The target is cytokinin riboside 5'-monophosphate phosphoribohydrolase from Alphaproteobacteria.

Target sequence: MIKNFKDINLCVFCGSKKGISSDYEKMSIELGKIIAKNNIKLIYGGGEEGLMGVLANSVLYNGGTVEGILPSFFPKPSFQSQLFKLTVVKNMSERKDKFIGISDAFCILPGGIGTLDEFFEIITQKQLKIHNKPIILVNWKGYWNKLMDSMIFLEKSGFFHIPIRNLFTTVEMTYEILPVVSKEIIYK

Starting minibinder sequence: NEEIRKEMEELDEKEAELHKEMKKLHEYMDNNDYDEEDKEEFDEMMDEPFEVLGEWLELKKKL

Structure prediction before any mutation:
């Protein structure tokens, strides 16, 4: 357990479905254990389904804290734990602002269109210098390889304002996330 | 501060070696039958790199 990680808010974006392999679910459970064991607060979209629900459940089950940021027009999760807080916002713009305002770092697990939307939102805002927080893309078993190839193509085509390597860090395994986050966060 | 930075570099190297060993074990568990005792052993191994990271963070505070 790393006692120096107290008060780190890690925002995680991931699939609202479990995917085609039980390995995605195992990865999410593993990350939830790491978050809880290191006293990190999970910030997430507030849903209960898919990998997102698996992750939130894993953190709560292992005694960690979770905050969901949910638009008022989405179904509320049924988690019954004093370690779970739900923050309801009026719209997607407020939700976006809340993610950035309360999170110290962002982590992207495997997922679909909604996960990509969230990922591109936070890297766009980093490019615009609205924030300079660590963004970790978990390329577990090469899941994001084709996305990375596409993004490299866009960069080589001249449509990026900042090199892609300055926007986010790629890791392969869950246990690599916290070292990268910790080393990229600057203390004064 | 040069001595502190040197110690941090040594901890970075130790962390990298631990991650290599964890990757090997993870690949073994992916390709072989394993039980709950094997999973507990892997979970305990994960503590070592986080302990190394904790030492690194304490040194960073001194810079």
């Amino acid at each position: 357990m790393i006692k120096n990680f107290k008060d780190i808010n890690l925002c995680v974006f991931c699939g609202s479905k479990k995917g085609i392999s039980s390995d995605y679910e195992k990865m999410s459970i593993e990350l939830g254990k790491i978050i809880a064991k290191n006293n990190i607060k999970l910030i997430y979209g507030g849903g209960e389904e898919g990998l997102m629900g698996v992750l939130a459940n894993s953190v709560l089950y292992n005694g960690g804290t979770v905050e969901g940021i949910l638009p008022s027009f989405f179904p509320k999760p049924s988690f019954q734990s004093q370690l779970f807080k739900l923050t309801v916002v009026k719209n997607m713009s407020e939700r976006k602002d809340k993610f950035i305002g309360i999170s110290d770092a962002f982590c992207i697990l495997p997922g679909g269109i909604g996960t990509l939307d969230e990922f591109f939102e936070i890297i766009t805002q980093k490019q615009l210098k609205i924030h300079n927080k660590p963004i970790i893309l978990v390329n577990w078993k090469g899941y994001w390889n084709k996305l990375m190839d596409s993004m490299i193509f866009l960069e080589k085509s001249g449509f990026f304002h900042i090199p892609i390597r300055n926007l986010f860090t790629t890791v392969e395994m869950t246990y690599e996330i916290l070292p990268v986050v910790s080393k990229e966060i600057i203390y004064k | 501060n040069e001595e502190i930075r040197k110690e941090m570099e040594e901890l970075d190297e130790k962390e990298a070696e631990l991650h290599k060993e964890m990757k090997k074990l993870h690949e073994y568990m992916d390709n072989n039958d394993y039980d709950e005792e094997d999973k507990e052993e892997f979970d305990e191994m994960m503590d070592e790199p986080f302990e190394v990271l904790g030492e690194w963070l304490e040194l960073k505070k001194k810079l």

All structures and binding outcomes here are computed predictions, and none has been measured in an experiment.

The first mutant changes D to T at position 30, in the binder's first helix, and L to R at position 57, in its second. D30 forms a salt bridge with target K141, and L57 rests against target F5 and S182. The pair is predicted to weaken binding, so the starting design remains the baseline. No reliable pose emerges. Losing a charge pair or putting a charge beside F5 could each be responsible.

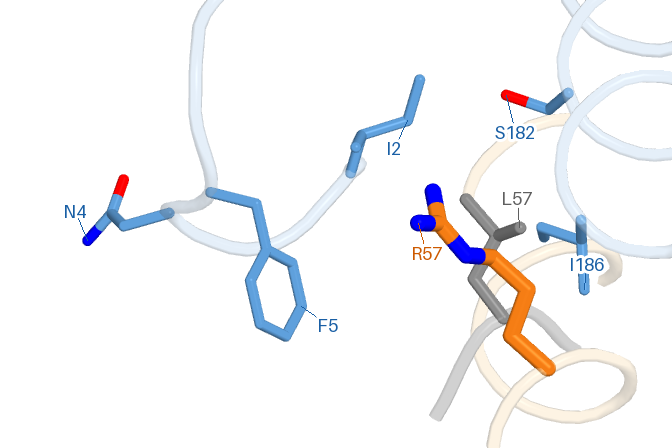
L to R at position 57 near target F5 and S182, with the old side chain gray, the new one orange and target residues blue. The close-ups each come from a single predicted structure, whose polar contacts are dashed; the text goes by what most predictions agree on, which may be fewer bonds.

Four substitutions come together: D to Q at position 12, H to Y at 26, M to I at 46 and F to I at 50. On the target, D12 pairs with K183, H26 touches M173, M46 contacts E30, I34 and Y175, and F50 lies among I2, I34, Y175 and L178. The set is computed to be unfavorable and is dropped. Its pose is uncertain; removing the ring from a hydrophobic patch is one of several possible costs.

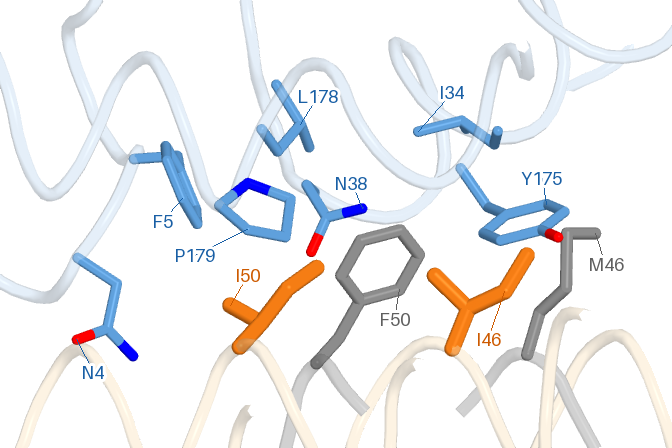
F to I at position 50 and M to I at 46, near target I34, Y175 and L178.

M to L at position 46 is tried alone, replacing the side chain that meets target E30, I34 and Y175. This is predicted to strengthen binding and becomes the baseline. L46 keeps I34 and Y175, while binder F42 gains target E30 and binder F50 gains target N38. The less flexible leucine may let its neighbors settle closer.

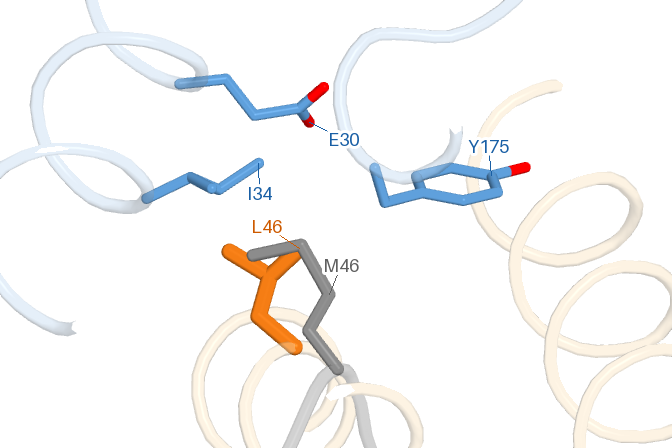
M to L at position 46, with target E30, I34 and Y175.

Near the end of the second helix, K to H at position 60 replaces a lysine with no persistent target contact. The substitution is computed to be favorable and is kept. H60 lies against target I186 and Y187, and binder L46 regains target E30. A compact ring probably covers these nonpolar side chains better than a mobile, charged lysine.

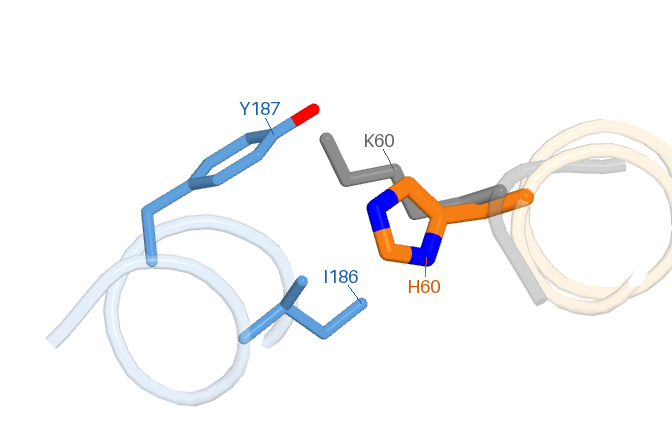
K to H at position 60, with target I186 and Y187.

K to R at position 23 alters a first-helix residue that forms a salt bridge with target E172 and a backbone hydrogen bond to target Y175. Predicted binding is essentially unchanged, and the baseline keeps K. R23 preserves both interactions and adds a salt bridge to target E176, but binder F50 loses target I2. The gain and loss may cancel.

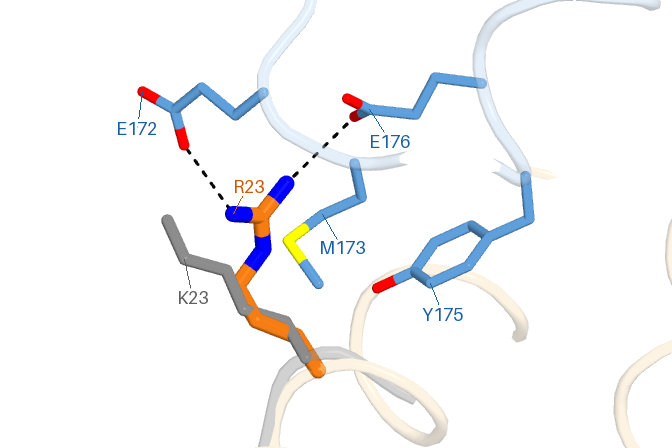
K to R at position 23, with target E172, Y175 and E176.

The next mutant combines H to Y at position 26 with L to A at 59. H26 touches target M173, whereas L59 has no regular partner on the target. The combination is predicted to weaken binding greatly and is set aside. Without a dependable pose, neither substitution can be singled out.

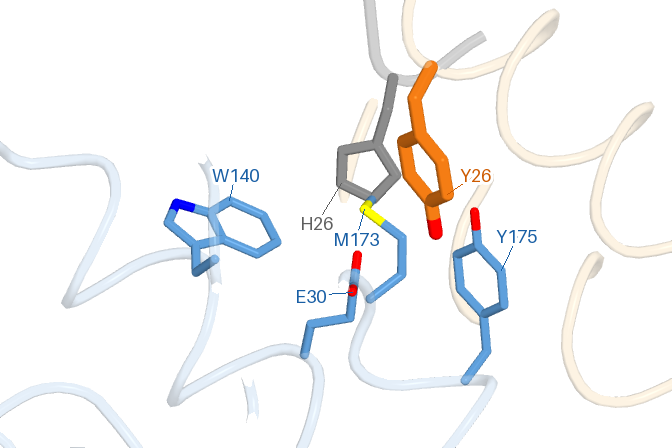
H to Y at position 26, overlaid on the earlier design's pose near target W140 and M173.

E to Y at position 15 comes with E to S at 58. First-helix E15 contacts target P179 and pairs with target K183, while E58 only grazes target N4. The result is computed to be strongly unfavorable, and the baseline stands. The complex cannot be placed with confidence. Tyrosine may be too bulky beside P179, though the serine could also contribute.

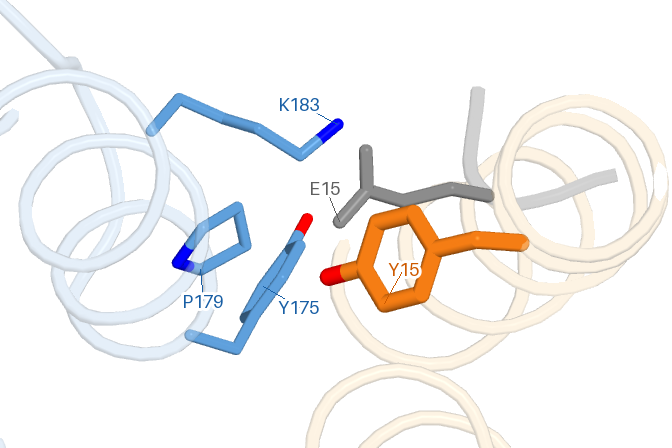
E to Y at position 15, with target P179 and K183.

E to L at position 15 is paired with W to Y at 56. E15 again starts against target P179 and K183, and second-helix W56 leans on target K183 and Y187. Together they are predicted to strengthen binding, and both are carried forward. L15 gives up the salt bridge but keeps P179, while Y56 keeps K183 and hydrogen-bonds to Y187. Elsewhere, binder Y34 bonds to target K26, binder F42 contacts target Y175, and binder L46 loses target E30. Either leucine's nonpolar match to proline or the new hydroxyl could supply the gain.

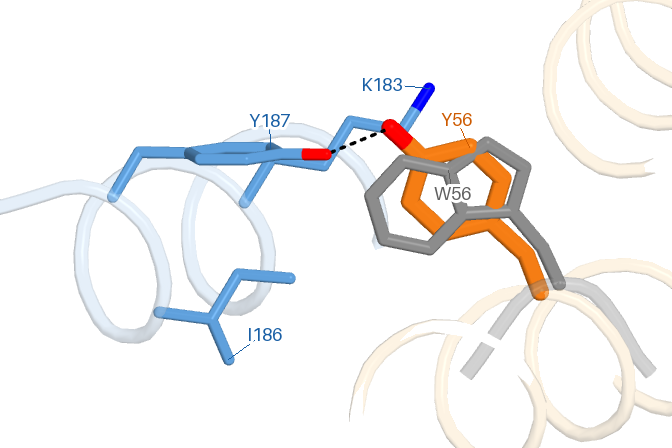
W to Y at position 56, with target K183, I186 and Y187.

H to Y at position 26 now appears alone, at the contact with the target's loop residue M173. It is predicted to weaken binding sharply and is not kept. Y26 still touches M173 and even adds a hydrogen bond to target W140, so the contacts do not explain the loss.

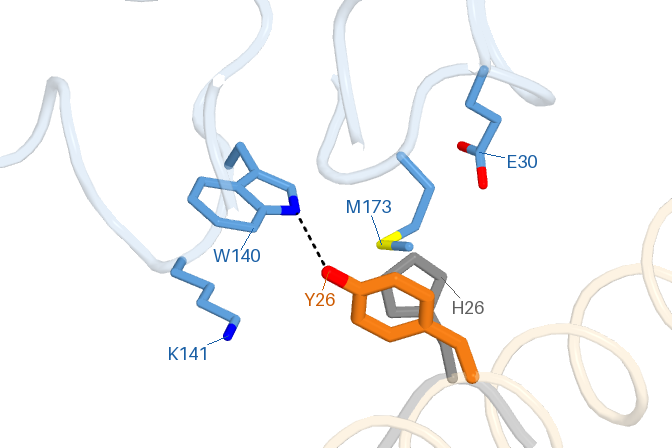
H to Y at position 26, with target W140 and M173.

Two side chains shrink: L to V at position 15 and L to A at 57. L15 covers target P179, and L57 covers target F5, S182 and I186. This mutant is computed to be highly unfavorable and is discarded. V15 has no lasting contact and A57 loses S182. Binder K23 and D30 lose their salt bridges, and binder K39 approaches the like-charged target K33. The shorter side chains probably let the binder shift, despite new contacts from its H19 and F50.

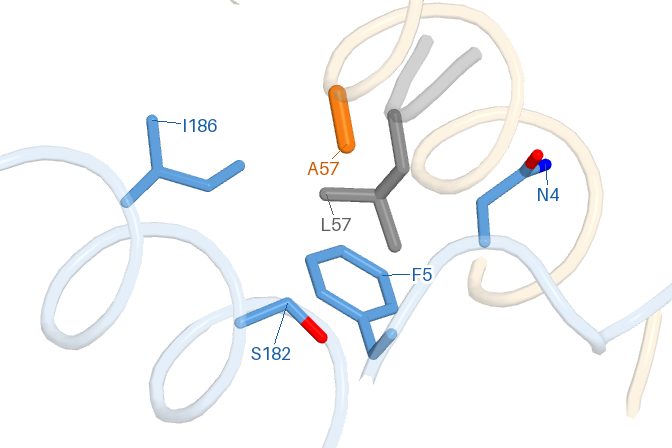
L to A at position 57, with target F5, S182 and I186.

In the second helix, D to W at position 47 accompanies F to R at 50. D47 pairs with target K37, and F50 sits among target I34, N38, Y175 and L178. A large weakening of binding is predicted, leaving the baseline in place. No trustworthy pose is found. Arginine likely suits this mostly hydrophobic patch poorly, and tryptophan cannot form the salt bridge.

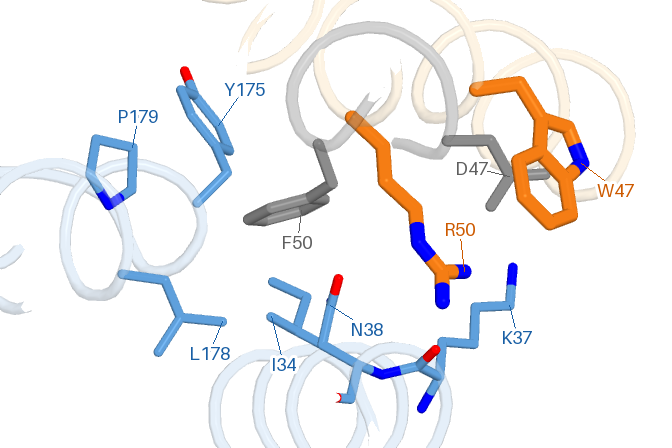
F to R at position 50 and D to W at 47, overlaid on the earlier design's pose near target I34, K37 and L178.

M to L at position 22 is combined with P to S at 49. First-helix M22 rests on target Y175, and P49 makes no sustained target contact. The pair is computed to be favorable and joins the baseline. L22 stays on Y175 and S49 remains off the interface, while binder Y34, F42 and D43 lose contacts with target K26, Y175 and K33, respectively. The contacts do not account for the gain, but removing a proline may steady the second helix.

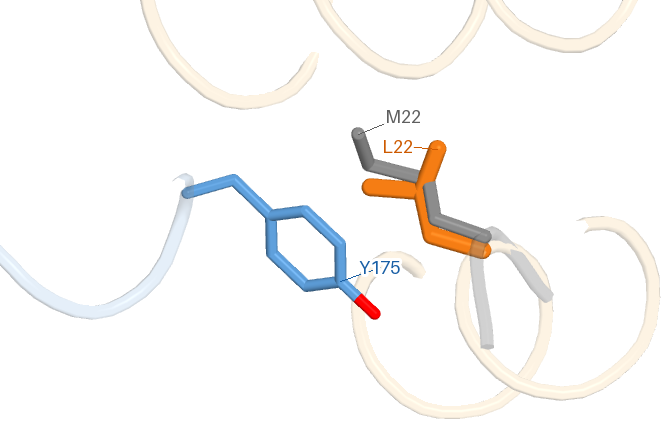
M to L at position 22, with target Y175.

H to Y at position 26 returns, with E to R at 41, D to E at 43 and E to D at 58. H26 touches target M173 and E58 touches target K3; E41 and D43 have no stable target partners. This mutant is predicted to strengthen binding and becomes the baseline. Y26 again adds a hydrogen bond to target W140, while the other new residues stay clear of the target. Binder F42 regains target Y175, binder F50 forms a backbone hydrogen bond with target M1, and target I2 switches from binder F50 to L57. Since Y26 alone was computed to be unfavorable on an earlier baseline, its effect may depend on the surrounding sequence, or the other substitutions may outweigh it.

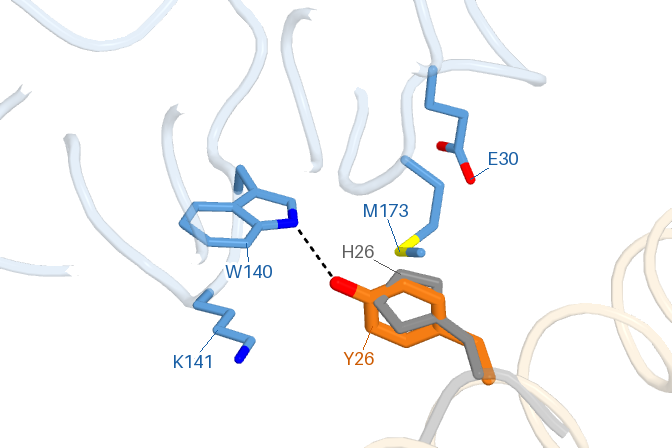
H to Y at position 26, with target W140, K141 and M173.

D to N at position 12 removes the charge that pairs with target K183. The substitution is predicted to weaken binding, so D stays. N12 makes only a hydrogen bond to K183, and binder L57 loses target I2. Because the two side chains are so similar in shape, the charge is probably what matters.

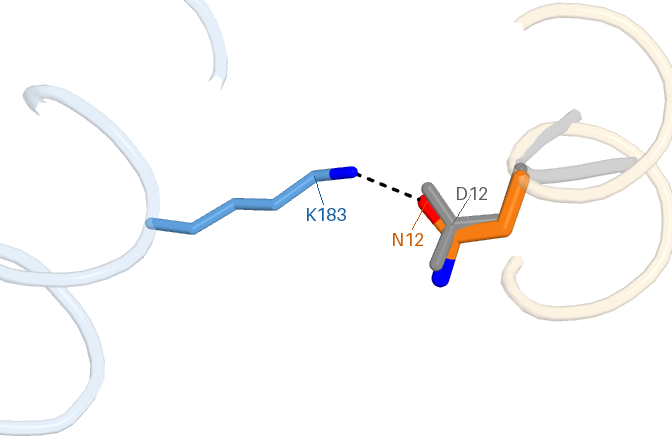
D to N at position 12, with target K183.

L to F at position 57 enlarges the side chain nestled among target I2, F5, S182 and I186. It is computed to be very unfavorable, and the baseline retains L. F57 keeps S182 and I186 but trades I2 and F5 for target N4. Binder F50 and K61 lose their hydrogen bonds to the target's N-terminal backbone, and binder F42 loses target Y175. The ring seems to fit poorly and to displace that N-terminal segment.

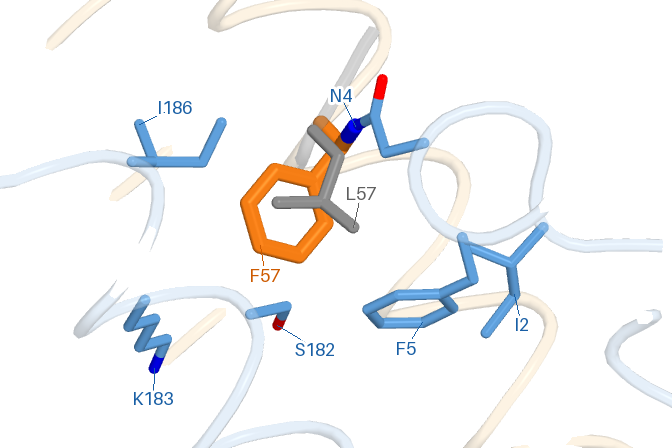
L to F at position 57, with target I2, N4, F5, S182 and I186.

Another mutant carries H to N at position 19, F to R at 42, G to A at 54 and Y to W at 56. On the target, H19 spans Y175, E176 and P179, F42 meets E30 and Y175, G54 brushes M1 and I2, and Y56 engages K183 and Y187. These are predicted to weaken binding substantially, and none is kept. N19 retains only Y175, R42 just skims E30, A54 has no regular contact, and W56 loses the Y187 hydrogen bond. Binder L15 leaves target P179, and binder Y26 swaps target W140 for E30 and Y175. Thinner packing across the interface is the likely cause.

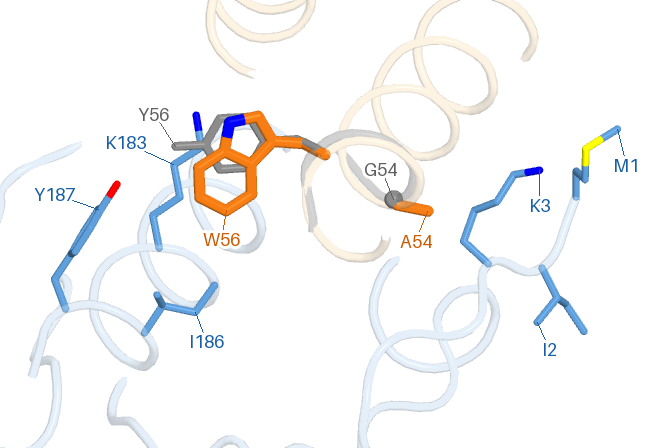
Y to W at position 56 and G to A at 54, near target M1, I2, K183 and Y187.

H to E at position 19 and Y to E at 26 are joined by L to R at 53 and L to Y at 57. On the target, H19 contacts Y175, E176 and P179, Y26 contacts W140 and M173, L53 contacts I2, L178 and P179, and L57 contacts I2, F5, S182 and I186. The combination is computed to be strongly unfavorable and is dropped. No convincing pose results, plausibly because charges land on largely nonpolar surfaces and position 57 again holds a ring.

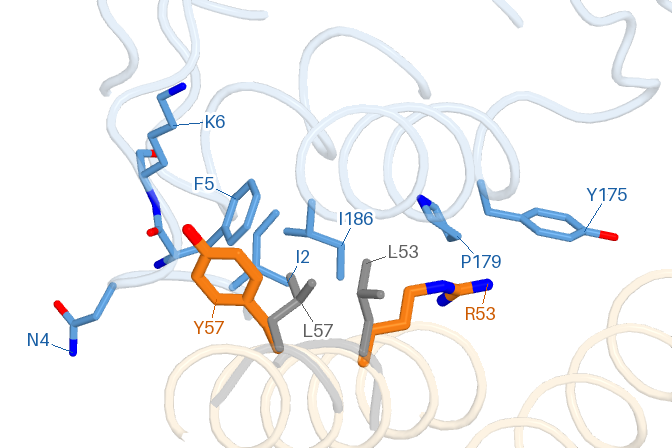
L to R at position 53 and L to Y at 57, overlaid on the earlier design's pose near target I2, F5, P179 and I186.

L to S at position 22 comes with L to M at 53. L22 rests on target Y175, and L53 on target I2, L178 and P179. Binding is predicted to weaken greatly, so the baseline holds. The pose is unresolved. Small, polar serine may leave Y175 uncovered, but its effect cannot be separated from the methionine's.

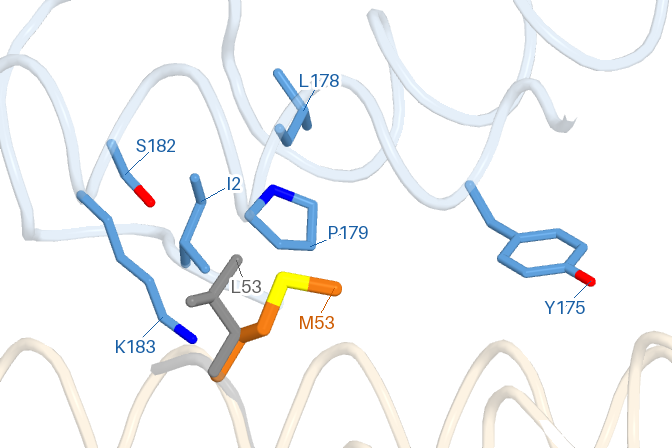
L to M at position 53, overlaid on the earlier design's pose near target I2, L178 and P179.

The best design is the baseline set by the mutant carrying Y26, R41, E43 and D58. It has a confidently modelled interface and is predicted to bind far more strongly than the start.

Final sequence: NEEIRKEMEELDEKLAELHKELKKLYEYMDNNDYDEEDKERFEEMLDESFEVLGEYLDLHKKL

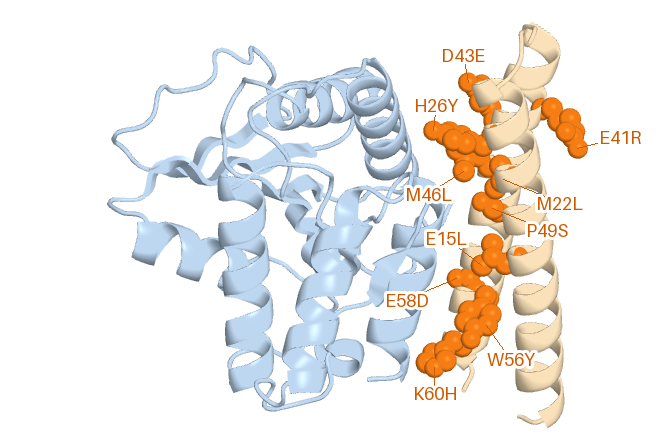
The final complex, with the target pale blue, the binder pale orange and side chains that differ from the start as orange spheres.

For this target, the predictions favor hydrophobic coverage of the helix running from its Y175 to Y187 and of its nearby I2, F5 and I34. Binder L22, F42, L46 and F50 surround target Y175, while binder L15, H19 and L53 cover target P179. Leucine outperforms methionine at binder position 46 and phenylalanine at 57, and histidine outperforms lysine at 60. Support for binder L15, L22, F50, L53 and Y56 comes only from combined substitutions, and Y26 appears to depend on context.

Around this core, the predictions favor an acid at binder position 12 for target K183, with K or R at 23 for target E172; binder D30 also retains its pairing with target K141. They argue against neutralizing position 12, enlarging position 57 and, less certainly, shrinking or charging the nonpolar side chains of the core.